The target is an IclR family transcriptional regulator domain-containing protein from an unclassified Streptomyces.

Target sequence: MGSRMFRLGLGWQPLPGTLALARGPVRELSRATGATVGIFVLREGRTLTAGTVPGELDAVTPMRAGMTFPWTTAAGKILVAGAPDSLPLDPPSRAWAREAARIRETGFALDRQEVMDGVCCVAVPLRGRGGAVVAALGALVDPDRPLPSLAASVVRTGKVISAAMQRRPGS

Starting minibinder sequence: DDDDDDEDLIKFLRILISMIDIIEEYSRNGNEEELIEKISEAFKEAKKYISPEMFKILLSAIEEVFSDYGIDFDFVLKAIQ

In silico complex, binder last:
């Protein structure tokens, strides 16, 4: 089980319950794609790694629960776009406002080495009841990886986890 | 053209995500006519805007989504031909 429930962040949902629902799908996503797969939340304006399953990239760039990154990671952008009040940008830049609107419309974010050299990330929201973004699912690969099939797998997995979360009573 | 890789990926993902949303709505309301109509339109859009290589990936991904929801993909494919 990954990091503990964090009260500072997006419209709190019990994180242990989310990680439990995500465990199987996350392991399958990592197995099928070779990607390092993580569940991320926003904490104190940063992207917090709640849990991971290591993939091929882990040998070069290890990813572990408890690690934090700038909010500008793909996963962080998902989290901030889904809950703008969680990051006090006042006013947000016009560039970010446009990107956030695109992320909300499309339901994914990309990070091609924007935060860390040698790392590309595809991220999607994990949505609880009412469509609230409660976490982000991210897959991390090297820059040479063809992205369309990876991204499709990430989107599909995110939908599976979100559907499970939406069936869960009041957690 | 290589500078457009993100735009092609974005078009691909927009279409994929819209198709998943259609399948999810069908799983809730059972409206088969709506499913066939909207999926047919999404496939027409896909053929217009994404490469044949990406279209193959889209089909494979959508087949898996249909399987996740227990919906017969071959039935839908026959209905939209």
């Amino acid at each position: 089980m990954g990091s503990r429930m964090f009260r500072l962040g997006l419209g709190w949902q019990p994180l242990p319950g989310t990680l439990a629902l995500a465990r199987g799908p996350v392991r399958e996503l990592s197995r099928a794609t070779g990607a390092t797969v993580g569940i991320f939340v926003l904490r104190e304006g940063r992207t917090l790694t709640a849990g991971t399953v290591p993939g091929e990239l882990d040998a070069v760039t290890p990813m572990r629960a408890g690690m934090t990154f700038p909010w500008t990671t793909a996963a962080g952008k998902i989290l901030v776009a889904g809950a703008p009040d969680s990051l006090p940008l006042d006013p947000p830049s016009r560039a970010w406002a446009r990107e956030a609107a695109r992320i909300r419309e499309t339901g994914f974010a990309l990070d091609r080495q924007e935060v860390m050299d040698g790392v590309c990330c595809v991220a999607v929201p994990l949505r609880g009841r009412g469509g609230a973004v409660v976490a982000a699912l991210g897959a991390l690969v090297d820059p040479d990886r063809p992205l369309p099939s990876l991204a499709a797998s990430v989107v599909r997995t995110g939908k599976v986890i979100s559907a499970a979360m939406q069936r869960r009573p009041g957690s | 053209d290589d500078d457009d890789d993100d735009e092609d990926l974005i078009k691909f993902l927009r279409i994929l995500i819209s198709m998943i949303d259609i399948i999810e709505e069908y799983s809730r309301n059972g409206n088969e006519e709506e499913l066939i109509e909207k999926i047919s339109e999404a496939f027409k859009e896909a053929k217009k805007y994404i490469s044949p290589e990406m279209f193959k990936i889209l089909l494979s991904a959508i087949e898996e989504v249909f399987s996740d929801y227990g919906i017969d993909f071959d039935f839908v494919l026959k209905a939209i031909q």

All structures and outcomes here are computed predictions, and none has been tested experimentally.

In silico, R14M+E24V should sharply lower affinity for the target. In the starting design, R14 on binder helix 1 forms a salt bridge with target E105 and rests against T106, while binder E24 only grazes target K159. The mutant cannot be placed reliably on the target, and neither swap can be blamed alone. The starting design remains the current lead.

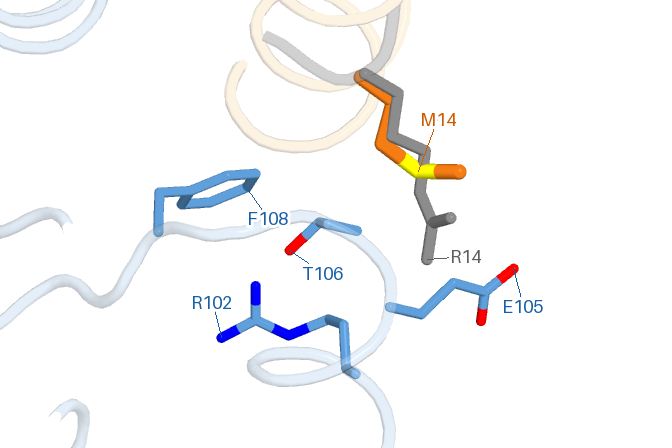
R14M near target E105 and T106, with the old side chain gray, the new one orange and target residues blue. Only one of the repeated predictions is pictured each time, with dashes for its possible hydrogen bonds; the discussion ignores those that don't recur across predictions.

The predicted interaction between the target and the E24H+I57Q mutant suffers badly. Binder I57, on helix 3, normally lies against target P148 and S149, whereas binder E24 makes little contact. A polar glutamine may be a poor partner for the proline ring, but no dependable model of the complex emerges to show this.

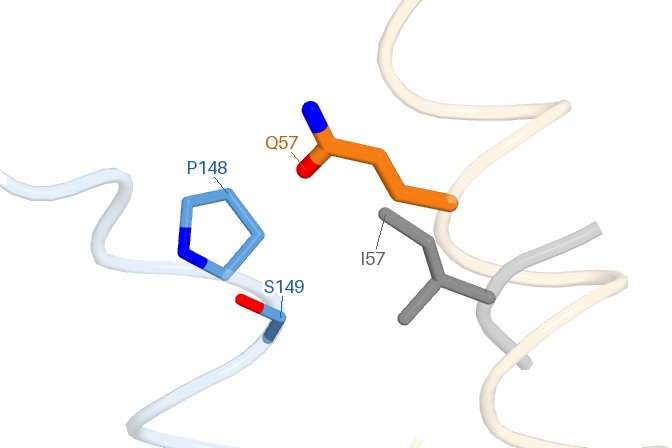
I57Q beside target P148 and S149.

Against the target, L9N+R14F is expected to make for a much worse binder. The swaps remove both the leucine that nestles among target L110, L147 and P148 and the arginine that pairs with target E105. Either loss could matter, and the mutant's binding position is uncertain.

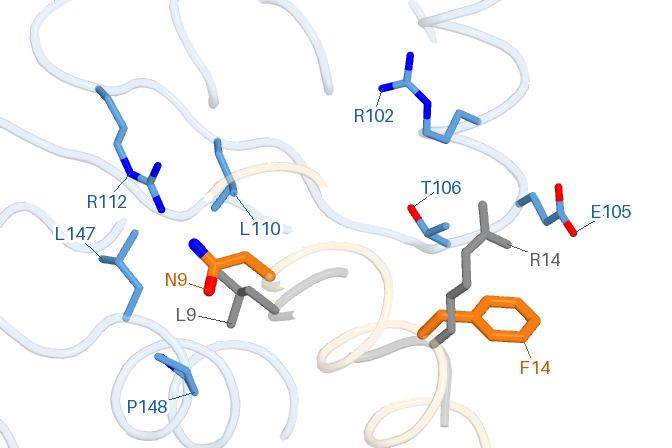
L9N+R14F with target E105, T106, L110, L147 and P148.

Relative to the current lead, R14L+I20M makes the modelled interaction weaker. Binder L14 still touches target T106 but cannot form the salt bridge to E105. Binder M20 keeps its contact with target K159 and adds R156, while binder D6 stops packing against target R112. The added contact apparently does not offset the losses.

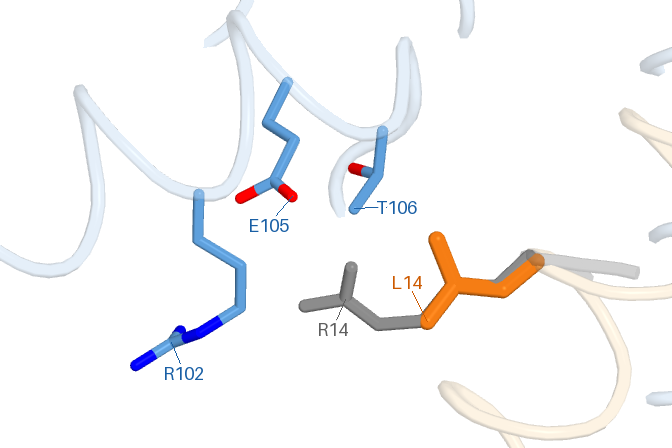
R14L near target R102, E105 and T106.

With A61E, the computed complex seems more loosely bound. Binder A61, on helix 3, hardly reaches target A152; glutamate presses against it and forms a salt bridge with target R156. However, binder L16 loses contact with target V155, suggesting that the new charge pair comes at the expense of hydrophobic packing.

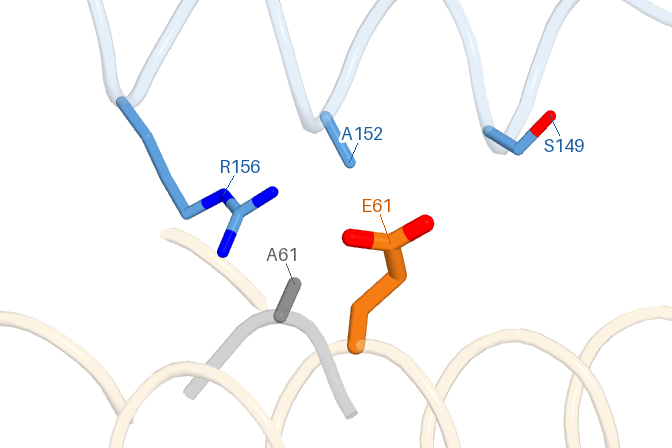
A61E beside target A152 and R156.

In silico, I17F should greatly lower affinity for the target. Binder I17, on helix 1, fits against target F108 and V155. Phenylalanine is also hydrophobic, but its rigid ring may need more room than the site offers. That remains an inference, since the mutant has no trustworthy bound structure.

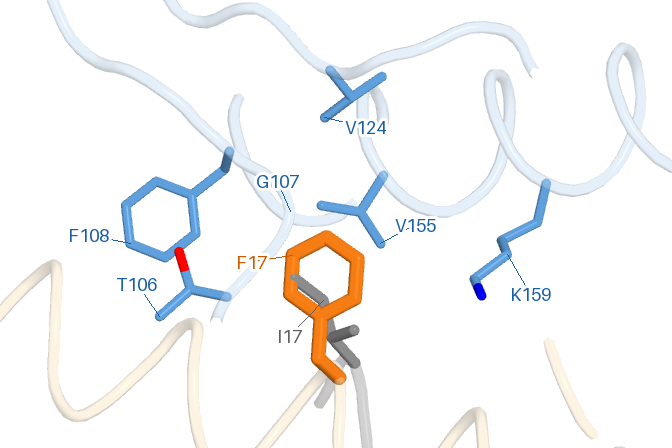
I17F among target F108, V155 and K159.

The predicted interaction between the target and the L9Y+I17T mutant suffers severely. Tyrosine replaces the leucine facing target L110, L147 and P148 with a bulky ring, and threonine reduces the nonpolar surface facing target F108 and V155. No clear binding arrangement results, and the two effects cannot be separated.

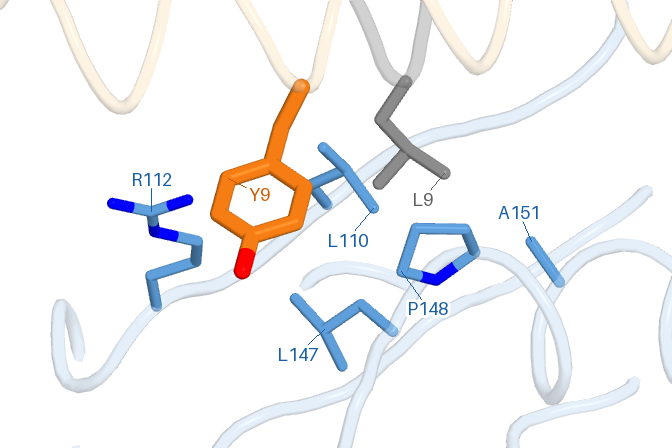
L9Y near target L110, L147 and P148.

Against the target, F12M+I17S makes for a better predicted binder, which becomes the current lead. Binder M12 only brushes target P148 and A152, where phenylalanine packed. Binder S17 gives up target F108 and V155 for a hydrogen bond to K159. Elsewhere, binder L13 gains target A152 and binder I20 gains target R156, while packing is lost between binder D6 and target R112 and between binder L9 and target L110 and L147. Smaller side chains may let helix 1 settle differently, though neither swap can take sole credit.

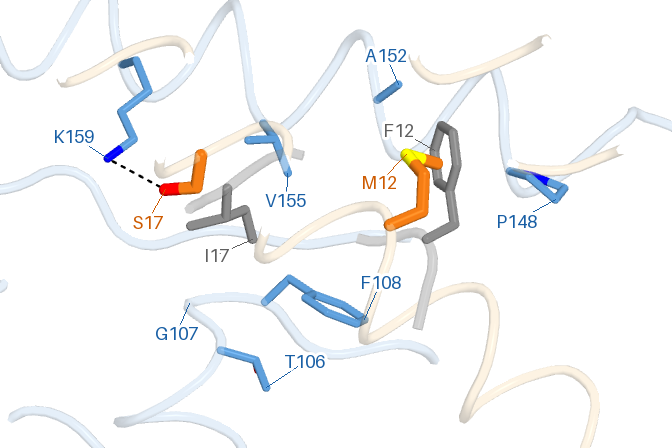
F12M+I17S with target F108, P148, A152, V155 and K159.

Relative to the current lead, R14M makes the computed interaction stronger, and the swap is kept. Binder residue 14 trades its salt bridge and packing with target E105 for contact with T106, whose methyl group may suit a flexible, nonpolar methionine. The salt bridge is thus dispensable here. The earlier poor result with R14M involved both E24V and a different background.

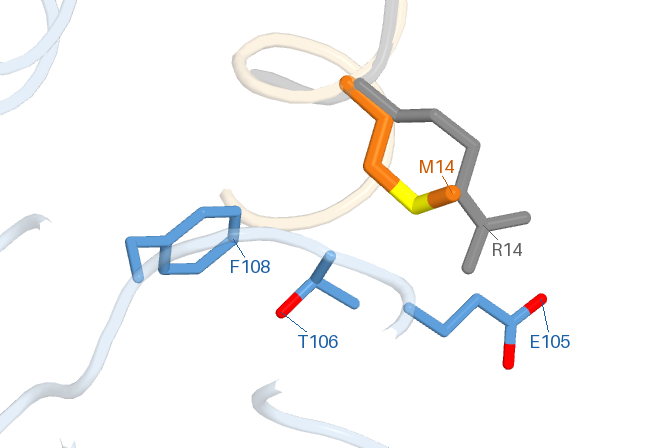
R14M beside target E105, T106 and F108.

With L9I+V65L, the modelled complex seems far more loosely bound. Binder residue 9 still meets target P148, binder residue 65 on helix 3 still meets target R156, and binder M12 now packs against P148 too. These contacts do not explain the drop, although both swaps alter side-chain branching.

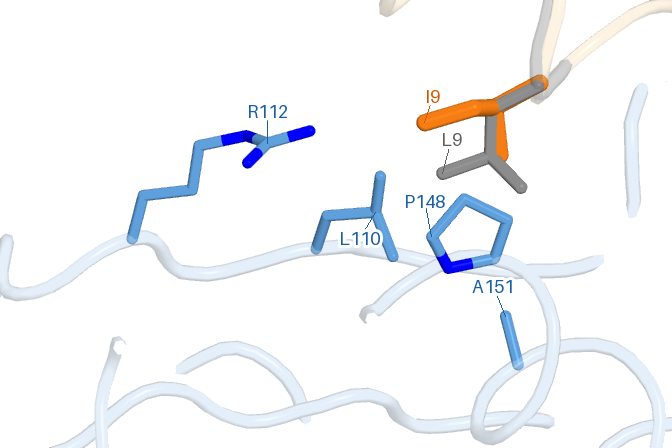
L9I near target L110 and P148.

In silico, A61E should now leave affinity about the same, and it is not adopted. The glutamate lies against target A152, hydrogen-bonds to S153 and pairs with R156, while binder M12 gains packing on target A152. Binder E64 loses its own salt bridge to that arginine, so one carboxylate may simply be replacing another.

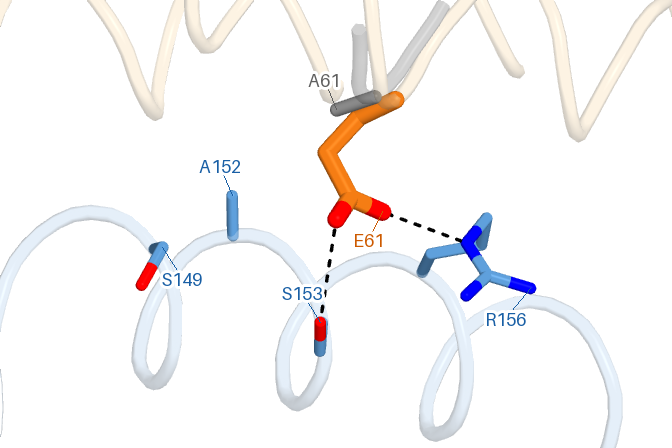
A61E with target A152, S153 and R156.

The predicted interaction between the target and the L13M+D21Y mutant suffers heavily. Binder M13 retains target F108 and A151 and exchanges A152 for V155. Binder Y21 finds no stable partner, whereas aspartate formed a salt bridge with target K159. Binder S17 also loses its hydrogen bond to that lysine, and binder I20 leaves target R156. Disrupted polar contacts are a plausible cause, though L13M may contribute.

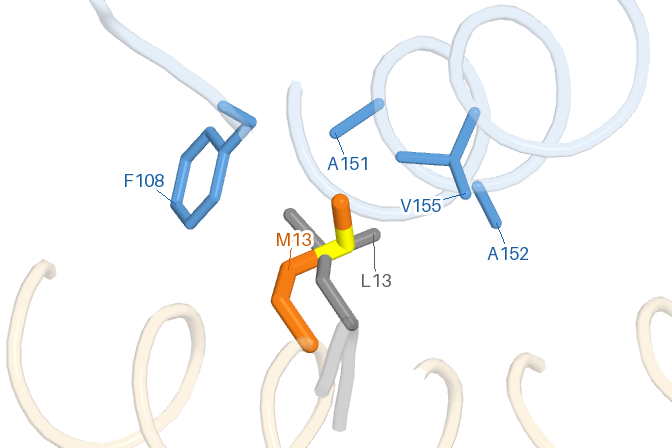
L13M among target F108, A151, A152 and V155.

Against the target, V65L+D68F is expected to make for a far worse binder. Binder L65 still touches target R156, but phenylalanine at binder position 68 abolishes a salt bridge to that arginine and makes no lasting contact in return. The lost charge may matter, yet V65L has now appeared in two poor mutants.

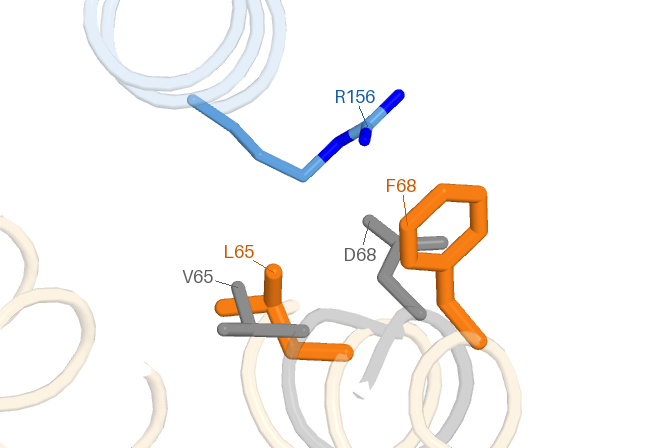
V65L+D68F beside target R156.

Relative to the current lead, I20Y makes the modelled interaction much weaker. Tyrosine on binder helix 1 keeps the contacts with target R156 and K159 and adds V155, so lost partners cannot explain the result. The ring may be too bulky to fit comfortably.

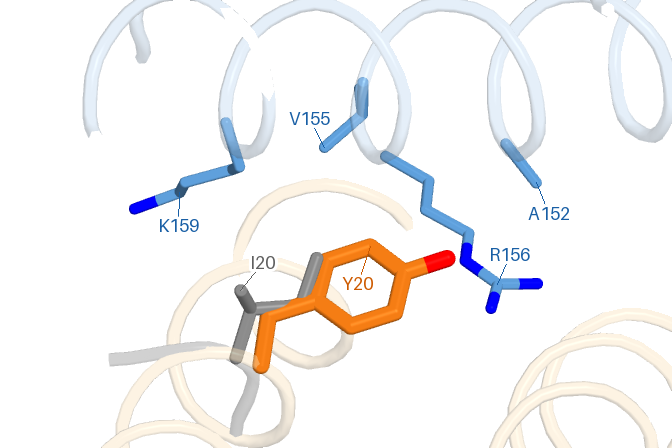
I20Y near target V155, R156 and K159.

With V65H, the computed complex seems about as tightly bound, and the current lead stands. Histidine preserves the packing against target R156 and adds a hydrogen bond to it, while binder E24 gains a salt bridge to target R167. These polar contacts may only just repay the cost of displacing water.

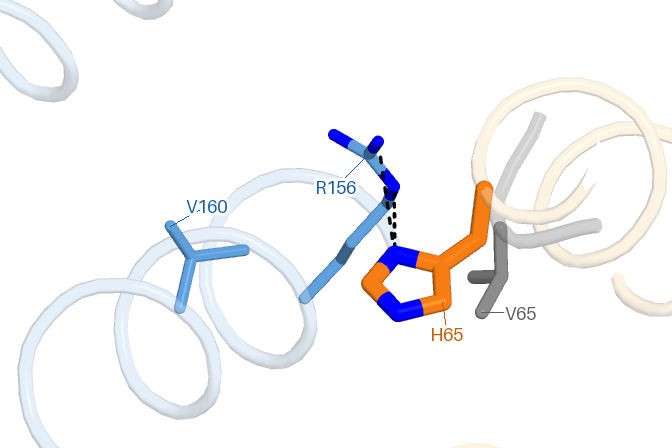
V65H beside target R156 and V160.

In silico, D6N+L16F should lower affinity for the target. Asparagine, early in binder helix 1, reduces a salt bridge with target R112 to a hydrogen bond. Binder F16 keeps target A152 and V155 and extends to R156, against which binder E64 no longer packs. Either the lost charge or crowding by the ring could be responsible.

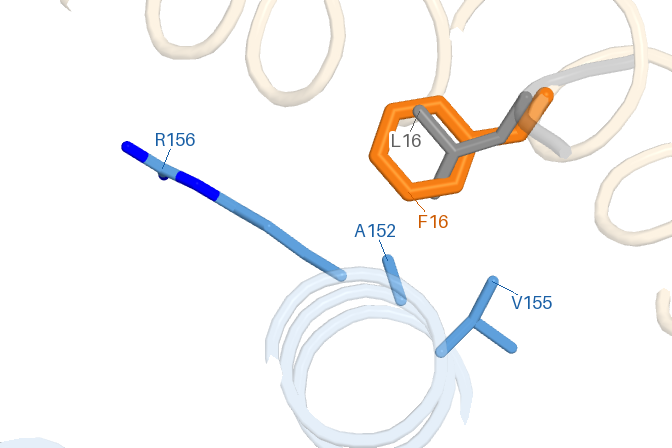
L16F among target A152, V155 and R156.

The predicted interaction between the target and the I10T+V65A mutant benefits, and both swaps enter the current lead. Binder T10, on helix 1, keeps target F108 and adds T106, while binder A65 still reaches target R156. Binder M14 also gains contact with target E105. The smaller side chains may allow a closer fit, but their separate contributions are unknown.

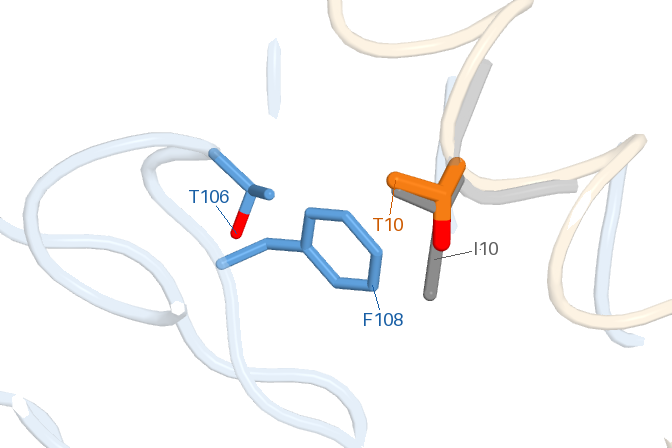
I10T beside target T106 and F108.

Against the target, E24V+A61E makes for an essentially unchanged binder in the predictions, so neither swap is kept. Binder V24 settles against target A163, which glutamate only skimmed. Binder E61 contacts target A152, hydrogen-bonds to S153 and forms a salt bridge with R156. Binder L13 gains target V155, but binder I57 loses target S149. Once again, extra contacts bring no clear advantage.

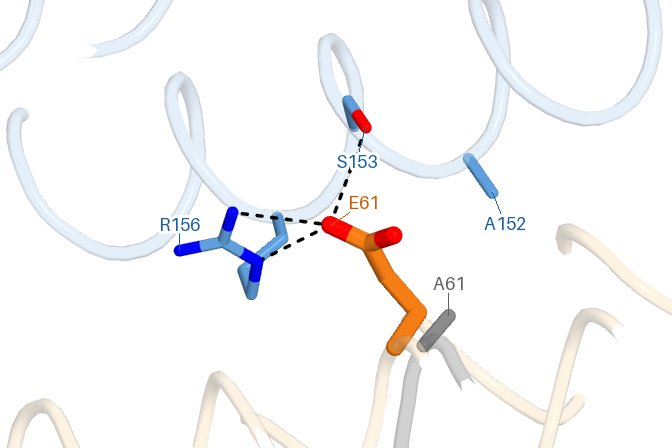
A61E near target A152, S153 and R156.

The best design overall carries I10T+F12M+R14M+I17S+V65A. It is predicted to bind far better than the starting design, and its interface is modelled with confidence.

Final sequence: DDDDDDEDLTKMLMILSSMIDIIEEYSRNGNEEELIEKISEAFKEAKKYISPEMFKILLSAIEEAFSDYGIDFDFVLKAIQ

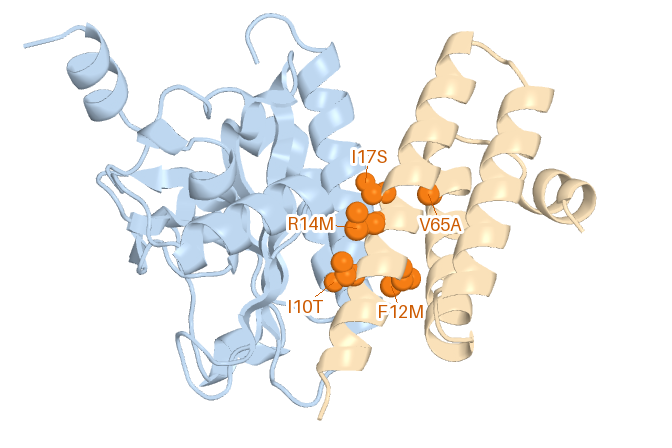
The final complex, with the target pale blue, the binder pale orange and side chains that differ from the start as orange spheres.

The predictions favor a binder that covers this target with modestly sized side chains from helices 1 and 3. Aliphatic binder residues L13 and L16 cover target F108, A151, A152 and V155, while binder L9, M54 and I57 gather around target P148. Uncharged binder T10 and M14 meet the patch formed by target E105, T106 and F108, and binder I20, E64 and A65 lie along target R156.

The favored design also gives the target's positive charges polar partners: binder D6 for target R112, binder D68 for target R156, and binder D21 and the small S17 for target K159. Another acid at binder position 61 brings no predicted gain.

The main thing to avoid is added bulk. Phenylalanine at binder position 17 and tyrosine at 20 are each strongly disfavored alone. New aromatic rings at 9, 14, 16, 21 and 68, leucine at 65 and glutamine at 57 also accompany weaker predicted binding, although each appears only alongside another swap.